The target is a TraR/DksA family transcriptional regulator from Jatrophihabitans.

Target sequence: MSRSTIHIRHDVPSPRLSKEQLAVLRGMLIQQREFRVDQLTELHRPSPSGPLSSPEPEIFRSLVAGARAALHEVQAALWRMEDGHYGRCVTCDGPVEIERLEILPQTSQCMACLRGPSR

Starting binder sequence: STEERVFEFVVKRLPPEDQEIVYELGELAPGLGIDPNLVVFLFQQAKKQGLSSEEARERLIRKLQRFREELQ

Every structure and binding outcome here is a computed prediction, with no experimental measurement behind it.

## Design 1: position 41

The starting binder is the first template. Its Phe41, in helix 3, packs against the target's Gln31, Gln32 and Phe35. True or false: Phe41 to Tyr weakens predicted binding.

True, and greatly. No reliable bound structure emerges, so contacts cannot explain why one added hydroxyl costs so much in this template.

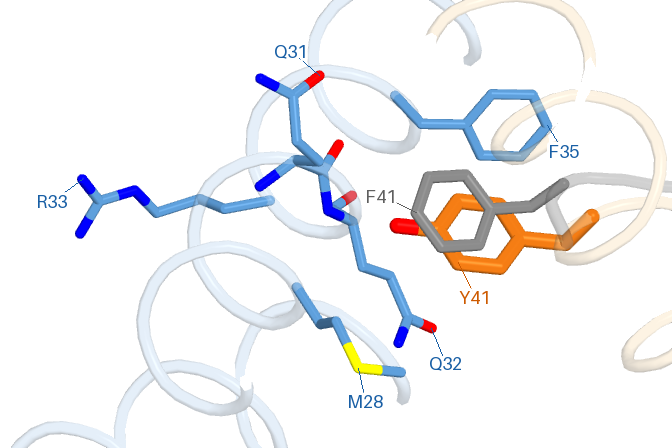
Phe41 to Tyr, overlaid on the template's pose near the target's Gln31, Gln32 and Phe35, with the old side chain gray, the new one orange and target residues blue. Throughout, dashed lines are the polar contacts of just the one model drawn; the discussion ignores those that don't recur across predictions.

## Design 2: position 9

The binder's Phe9, in helix 1, rests on the target's Pro55, Ile59 and Leu63. Should Phe9 to Gly be considered a predicted gain-of-binding variant?

No, it is predicted to lose much of its binding, and the model cannot place it confidently. Glycine probably leaves this hydrophobic patch uncovered and may also loosen the helix.

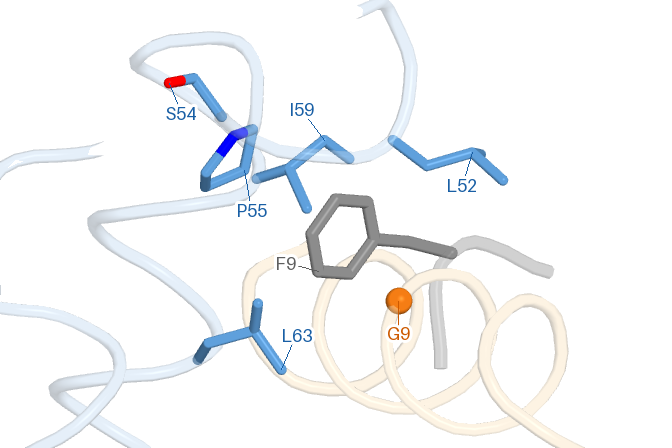
Phe9 to Gly, overlaid on the template's pose near the target's Pro55, Ile59 and Leu63.

## Design 3: position 64

The binder's Leu64, in helix 4, only grazes the target's Ile103. Does Leu64 to Val strengthen modelled binding?

No, modelled binding gets far weaker, with no dependable docking arrangement. So slight a contact hardly explains this. Leucine may support the binder's own fold, which the shorter, less helix-friendly valine could disturb.

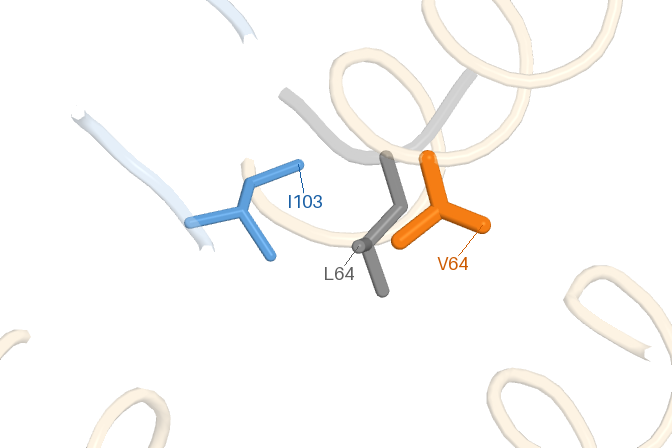
Leu64 to Val beside the target's Ile103.

## Design 4: position 42

The binder's Leu42, in helix 3, also just brushes the target's Ile103. In your opinion, does Leu42 to Ala push predicted affinity up or down?

Down, by a lot, and the binder's placement becomes uncertain. Trimming leucine to a methyl group may leave a gap in the packing that supports the binding face.

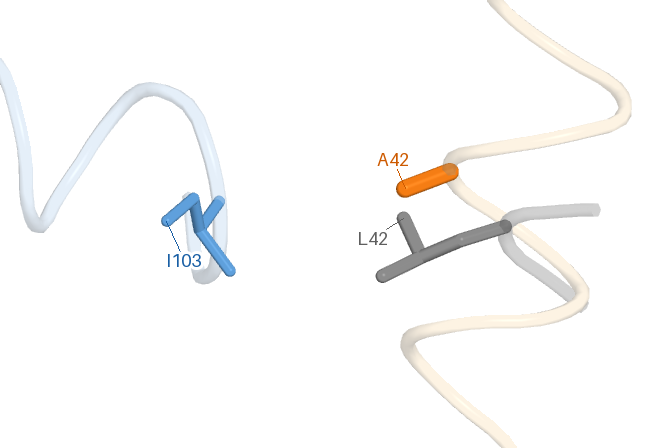
Leu42 to Ala beside the target's Ile103.

## Design 5: position 38

The binder's Leu38, in helix 3, packs against Leu104 in a target loop. Should you expect Leu38 to Gln to leave modelled binding intact, or change it?

Change it, much for the better. Gln38 still touches Leu104 and adds hydrogen bonds to the target's Gln106 and Ile103 backbone. The binder's Leu42 settles against Ile103, although its Asp35 loses a salt bridge to the target's Arg36. Glutamine probably suits this spot because its amide satisfies polar groups beside the hydrophobic contact. This design becomes the template.

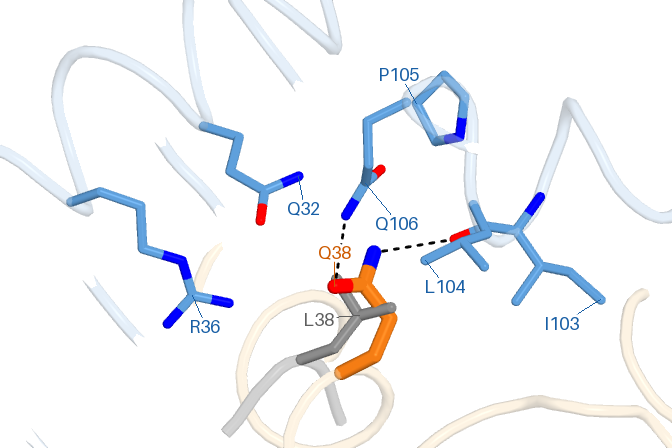
Leu38 to Gln near the target's Ile103, Leu104 and Gln106.

## Design 6: positions 38 and 42

The binder's Gln38 makes those two hydrogen bonds, and its Leu42 leans on the target's Ile103. True or false: Gln38 to Trp with Leu42 to Tyr weakens predicted binding.

True, it becomes far weaker, and no convincing complex forms. Two large rings may crowd the site while the amide's bonds are lost, but neither substitution can be blamed alone.

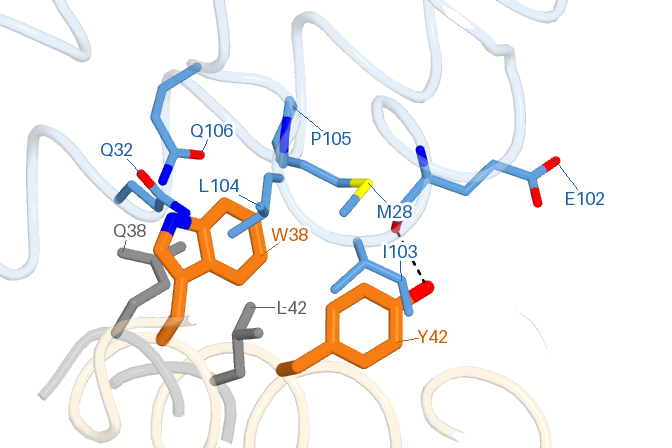
Gln38 to Trp and Leu42 to Tyr near the target's Ile103, Leu104 and Gln106.

## Design 7: position 5

The binder's Arg5, in helix 1, forms a salt bridge with the target's Glu56 and lies against Ile59. Should Arg5 to Trp be considered a predicted gain-of-binding variant?

No, predicted binding falls sharply. Trp5 packs against the target's Leu52, Pro55 and Ile59, but the salt bridge goes. The binder's Thr2 also loses its hydrogen bond to Glu58, Val6 leaves Ile59, and Phe9 leaves Pro55. The bulky indole seems to displace its neighbors from their target partners.

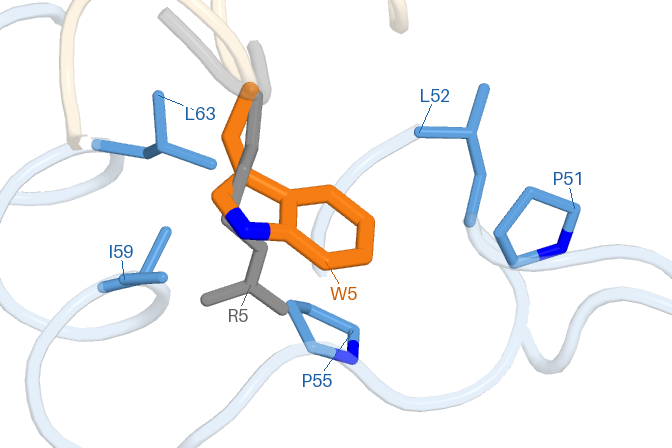
Arg5 to Trp near the target's Leu52, Pro55 and Ile59, with the old binder overlaid on the new pose.

## Design 8: positions 32 and 38

The binder's loop residue Leu32 hydrogen-bonds through its backbone to the target's Arg100, while its Gln38 engages Ile103, Leu104 and Gln106. Does Leu32 to Gly with Gln38 to Ala strengthen modelled binding?

No, modelled binding gets much weaker. Gly32 only skims the target's Arg100, Met111 and Leu114, and Ala38 makes no lasting contact. Both a looser loop and the missing amide could contribute.

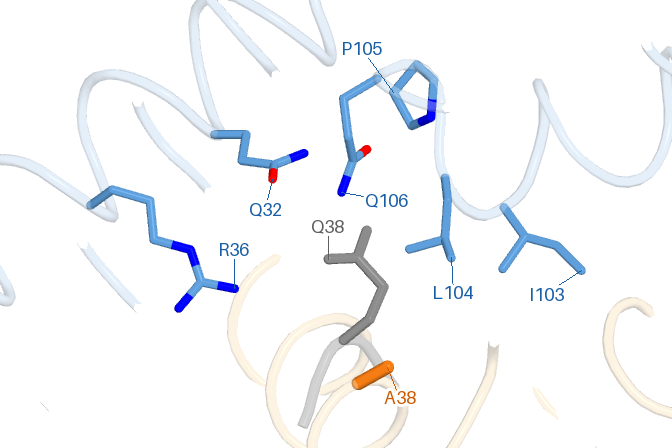
Gln38 to Ala near the target's Ile103, Leu104 and Gln106.

## Design 9: position 41

In the template carrying Gln38, the binder's Phe41 still packs against the target's Gln31, Gln32 and Phe35. Which way would you say Phe41 to Tyr pushes predicted affinity here?

Up. Tyr41 keeps the packing against Gln32 and Phe35 and hydrogen-bonds to the Gln32 backbone, while the binder's Lys63 regains contact with the target's Ile103. The same substitution fares badly in design 1, so Gln38 may seat helix 3 in a way that accommodates the hydroxyl. Tyr41 joins the template.

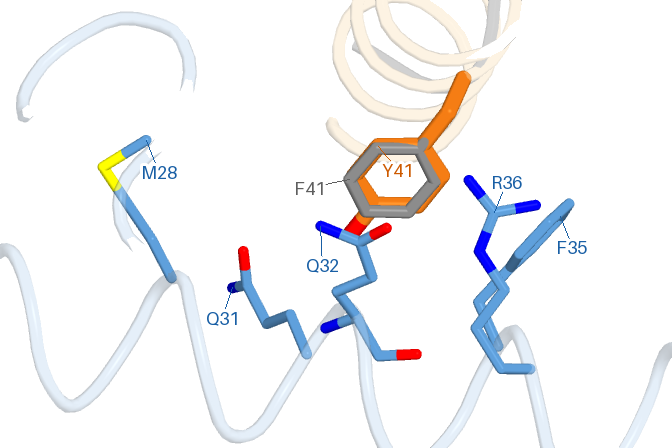
Phe41 to Tyr near the target's Gln31, Gln32 and Phe35.

## Design 10: positions 5 and 9

The binder's Arg5 pairs with the target's Glu56 and Glu58 and touches Ile59, while its Phe9 covers Pro55, Ile59 and Leu63. Should you expect Arg5 to Met with Phe9 to Ile to leave modelled binding intact?

No, they change it much for the worse, leaving no trustworthy structure. Branched isoleucine may cover the patch poorly, with methionine offering little in place of the salt bridges, but the two effects cannot be separated.

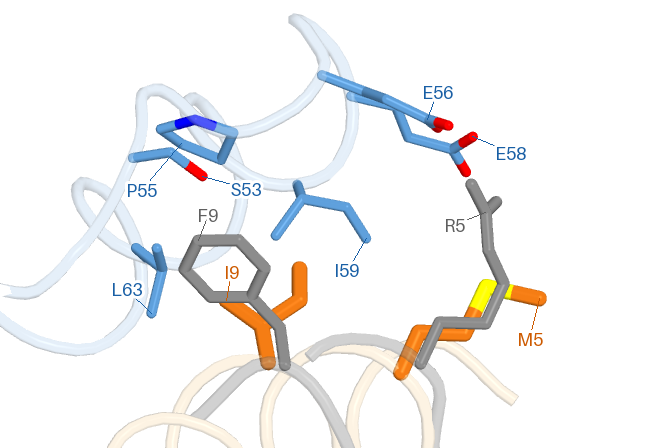
Arg5 to Met and Phe9 to Ile, overlaid on the template's pose near the target's Glu56, Glu58, Ile59 and Leu63.

## Design 11: positions 2 and 67

The binder's Thr2, in helix 1, hydrogen-bonds to the target's Glu58. Its Phe67, in helix 4, nestles among the target's Glu97, Glu99, Arg100, Ile103 and Met111. True or false: Thr2 to Leu with Phe67 to Tyr weakens predicted binding.

False; it barely shifts. Leu2 trades the hydrogen bond for packing against Glu58 and Ser62. Tyr67 gains a hydrogen bond to Arg100 but leaves Glu97 and Met111. Gains and losses may cancel, and the template stays unchanged.

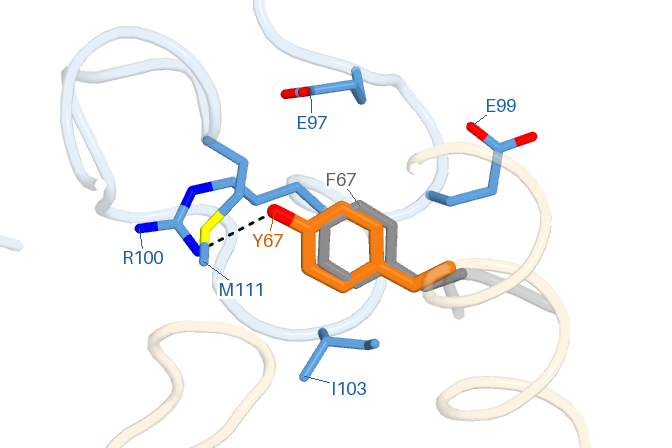
Phe67 to Tyr near the target's Arg100, Ile103 and Met111.

## Design 12: position 9

The binder's Phe9 remains on the target's Pro55, Ile59 and Leu63. Should Phe9 to Lys be considered a predicted gain-of-binding variant?

No, the predicted loss is large, and the model finds no secure placement. Despite the target's nearby glutamates, a charged side chain probably suits this nonpolar patch poorly.

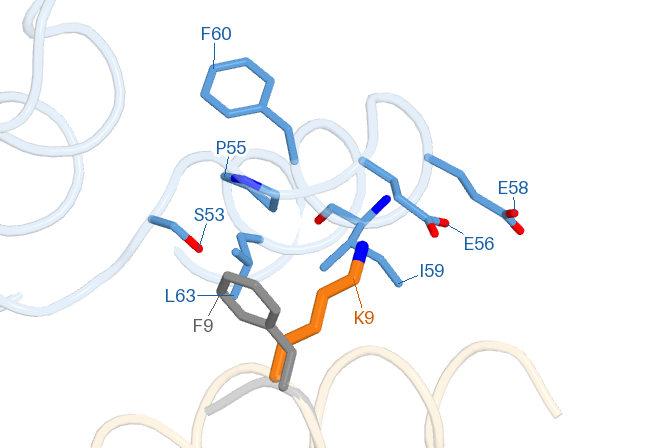
Phe9 to Lys, overlaid on the template's pose near the target's Glu56, Glu58, Ile59 and Leu63.

## Design 13: positions 32 and 67

The binder's Leu32 backbone bonds to the target's Arg100, which its Phe67 also contacts, along with Glu97, Glu99, Ile103 and Met111. Does Leu32 to Ser with Phe67 to Tyr strengthen modelled binding?

No, modelled binding gets weaker. Ser32 loses the backbone bond and only brushes Arg100 and Leu114. Tyr67 hydrogen-bonds to Arg100 but leaves both glutamates. That new bond apparently does not repay the pair's losses.

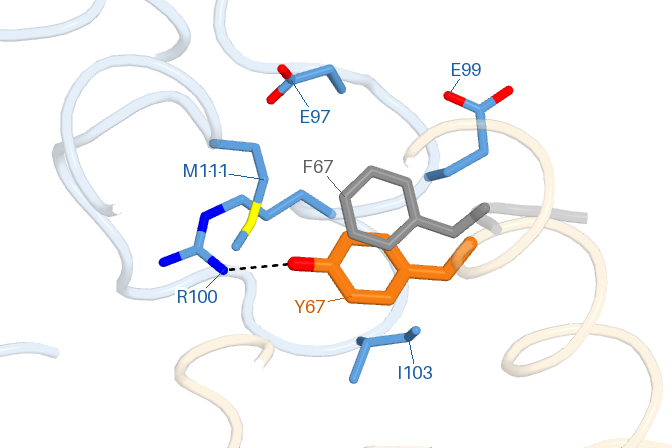
Phe67 to Tyr near the target's Glu97, Glu99 and Arg100.

## Design 14: positions 9 and 70

The binder's Phe9 covers the target's Pro55, Ile59 and Leu63, and its Glu70, in helix 4, sits against the like-charged Glu99. In your view, does Phe9 to Met with Glu70 to Lys push predicted affinity up or down?

Neither direction, it seems. Met9 keeps Ile59 and Leu63 and exchanges Pro55 for Leu52, suggesting that a long, flexible hydrophobic chain can serve here. Lys70 removes the like-charge pairing and touches Glu97 and Glu99 without forming a salt bridge. One substitution could mask the other, and neither is kept.

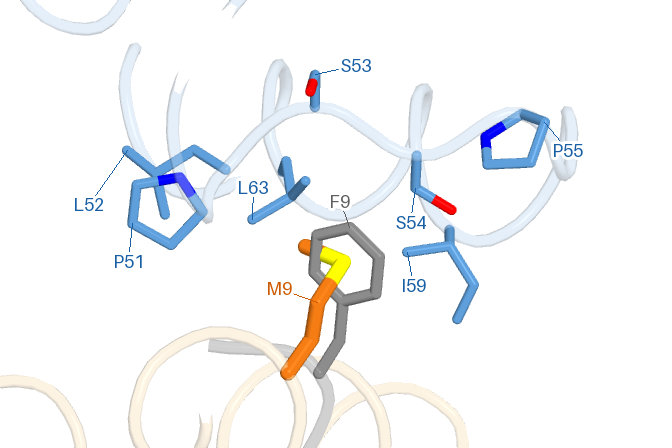
Phe9 to Met near the target's Leu52, Pro55, Ile59 and Leu63.

## Design 15: positions 5 and 9

The binder's Arg5 still pairs with the target's Glu56 and Glu58 and touches Ile59, beside Phe9 on Pro55, Ile59 and Leu63. Should you expect Arg5 to Phe with Phe9 to Tyr to leave modelled binding intact, or change it?

Change it, for the better. Phe5 gives up the salt bridges but keeps Ile59, and Tyr9 retains all three packing partners. In helix 3, the binder's Tyr41 gains contact with the target's Arg36, Gln44 meets Phe35, and Lys48 forms a salt bridge with Asp38, although Gln38 loses its bond to Gln106. The two rings may seat the whole binder better, but neither earns the credit alone. Both enter the template.

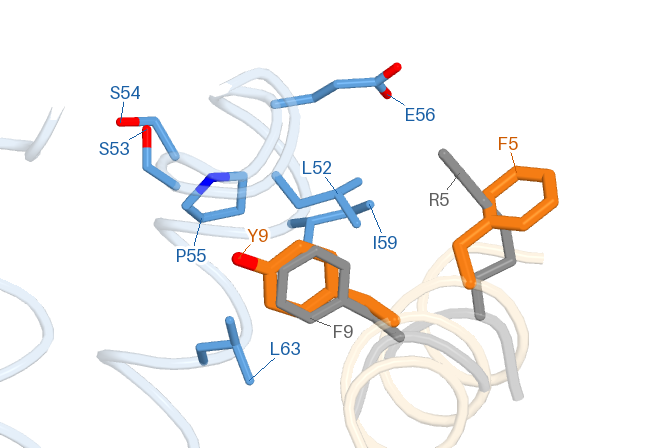
Arg5 to Phe and Phe9 to Tyr near the target's Pro55, Glu56, Ile59 and Leu63.

## Design 16: position 67

The binder's Phe67 still sits among the target's Glu97, Glu99, Arg100, Ile103 and Met111. True or false: Phe67 to Tyr on its own weakens predicted binding.

True, it becomes weaker. Tyr67 leaves Met111 and forms no hydrogen bond. The binder's Gln38 regains its bond to the target's Ile103 backbone, but Thr2 loses its bond to Glu58, Tyr41 leaves Arg36, and Gln44 leaves Phe35. The hydroxyl may shift the ring enough to disturb distant contacts, so Phe67 stays.

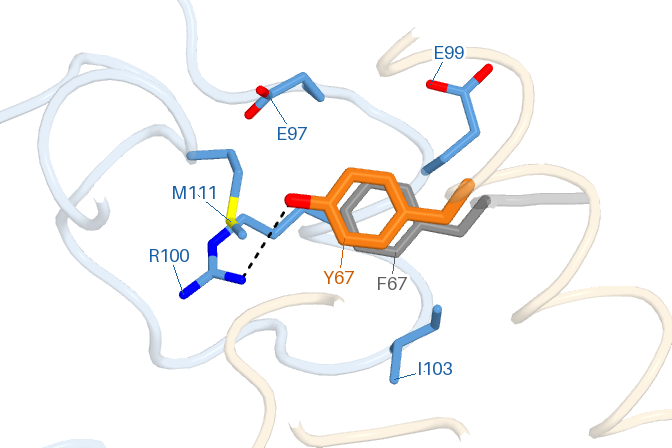
Phe67 to Tyr near the target's Arg100, Ile103 and Met111.

## What the predictions favor

Design 15 is the best overall, combining Arg5 to Phe, Phe9 to Tyr, Leu38 to Gln and Phe41 to Tyr. Its predicted binding is far better than that of the start, and its interface is modelled with confidence.

Final binder sequence: STEEFVFEYVVKRLPPEDQEIVYELGELAPGLGIDPNQVVYLFQQAKKQGLSSEEARERLIRKLQRFREELQ

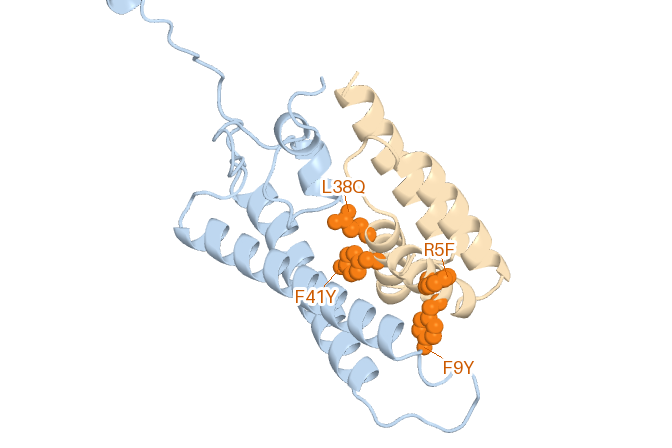
The whole final complex, with the target pale blue, the binder pale orange and side chains that differ from the start as orange spheres.

On helix 1, the predictions favor Phe5 together with Tyr9 over the target's Pro55, Ile59 and Leu63, even at the cost of salt bridges. Position 9 appears to need a large, uncharged side chain. Avoid glycine or lysine there, tryptophan at 5, and Met5 paired with Ile9.

On helix 3, they favor glutamine at 38 beside the target's Leu104 and, once that is present, tyrosine at 41 against Gln32, Phe35 and Arg36. The hydrogen bonds these two first make are absent from the final model, so they may be only part of the explanation.

Around the target's Arg100, Ile103 and Met111, the predictions favor keeping the binder's Phe67 and its leucines at 32, 42 and 64. Avoid tyrosine at 67, and be wary of shrinking those leucines, since even one that scarcely meets the target may hold the binding face in shape.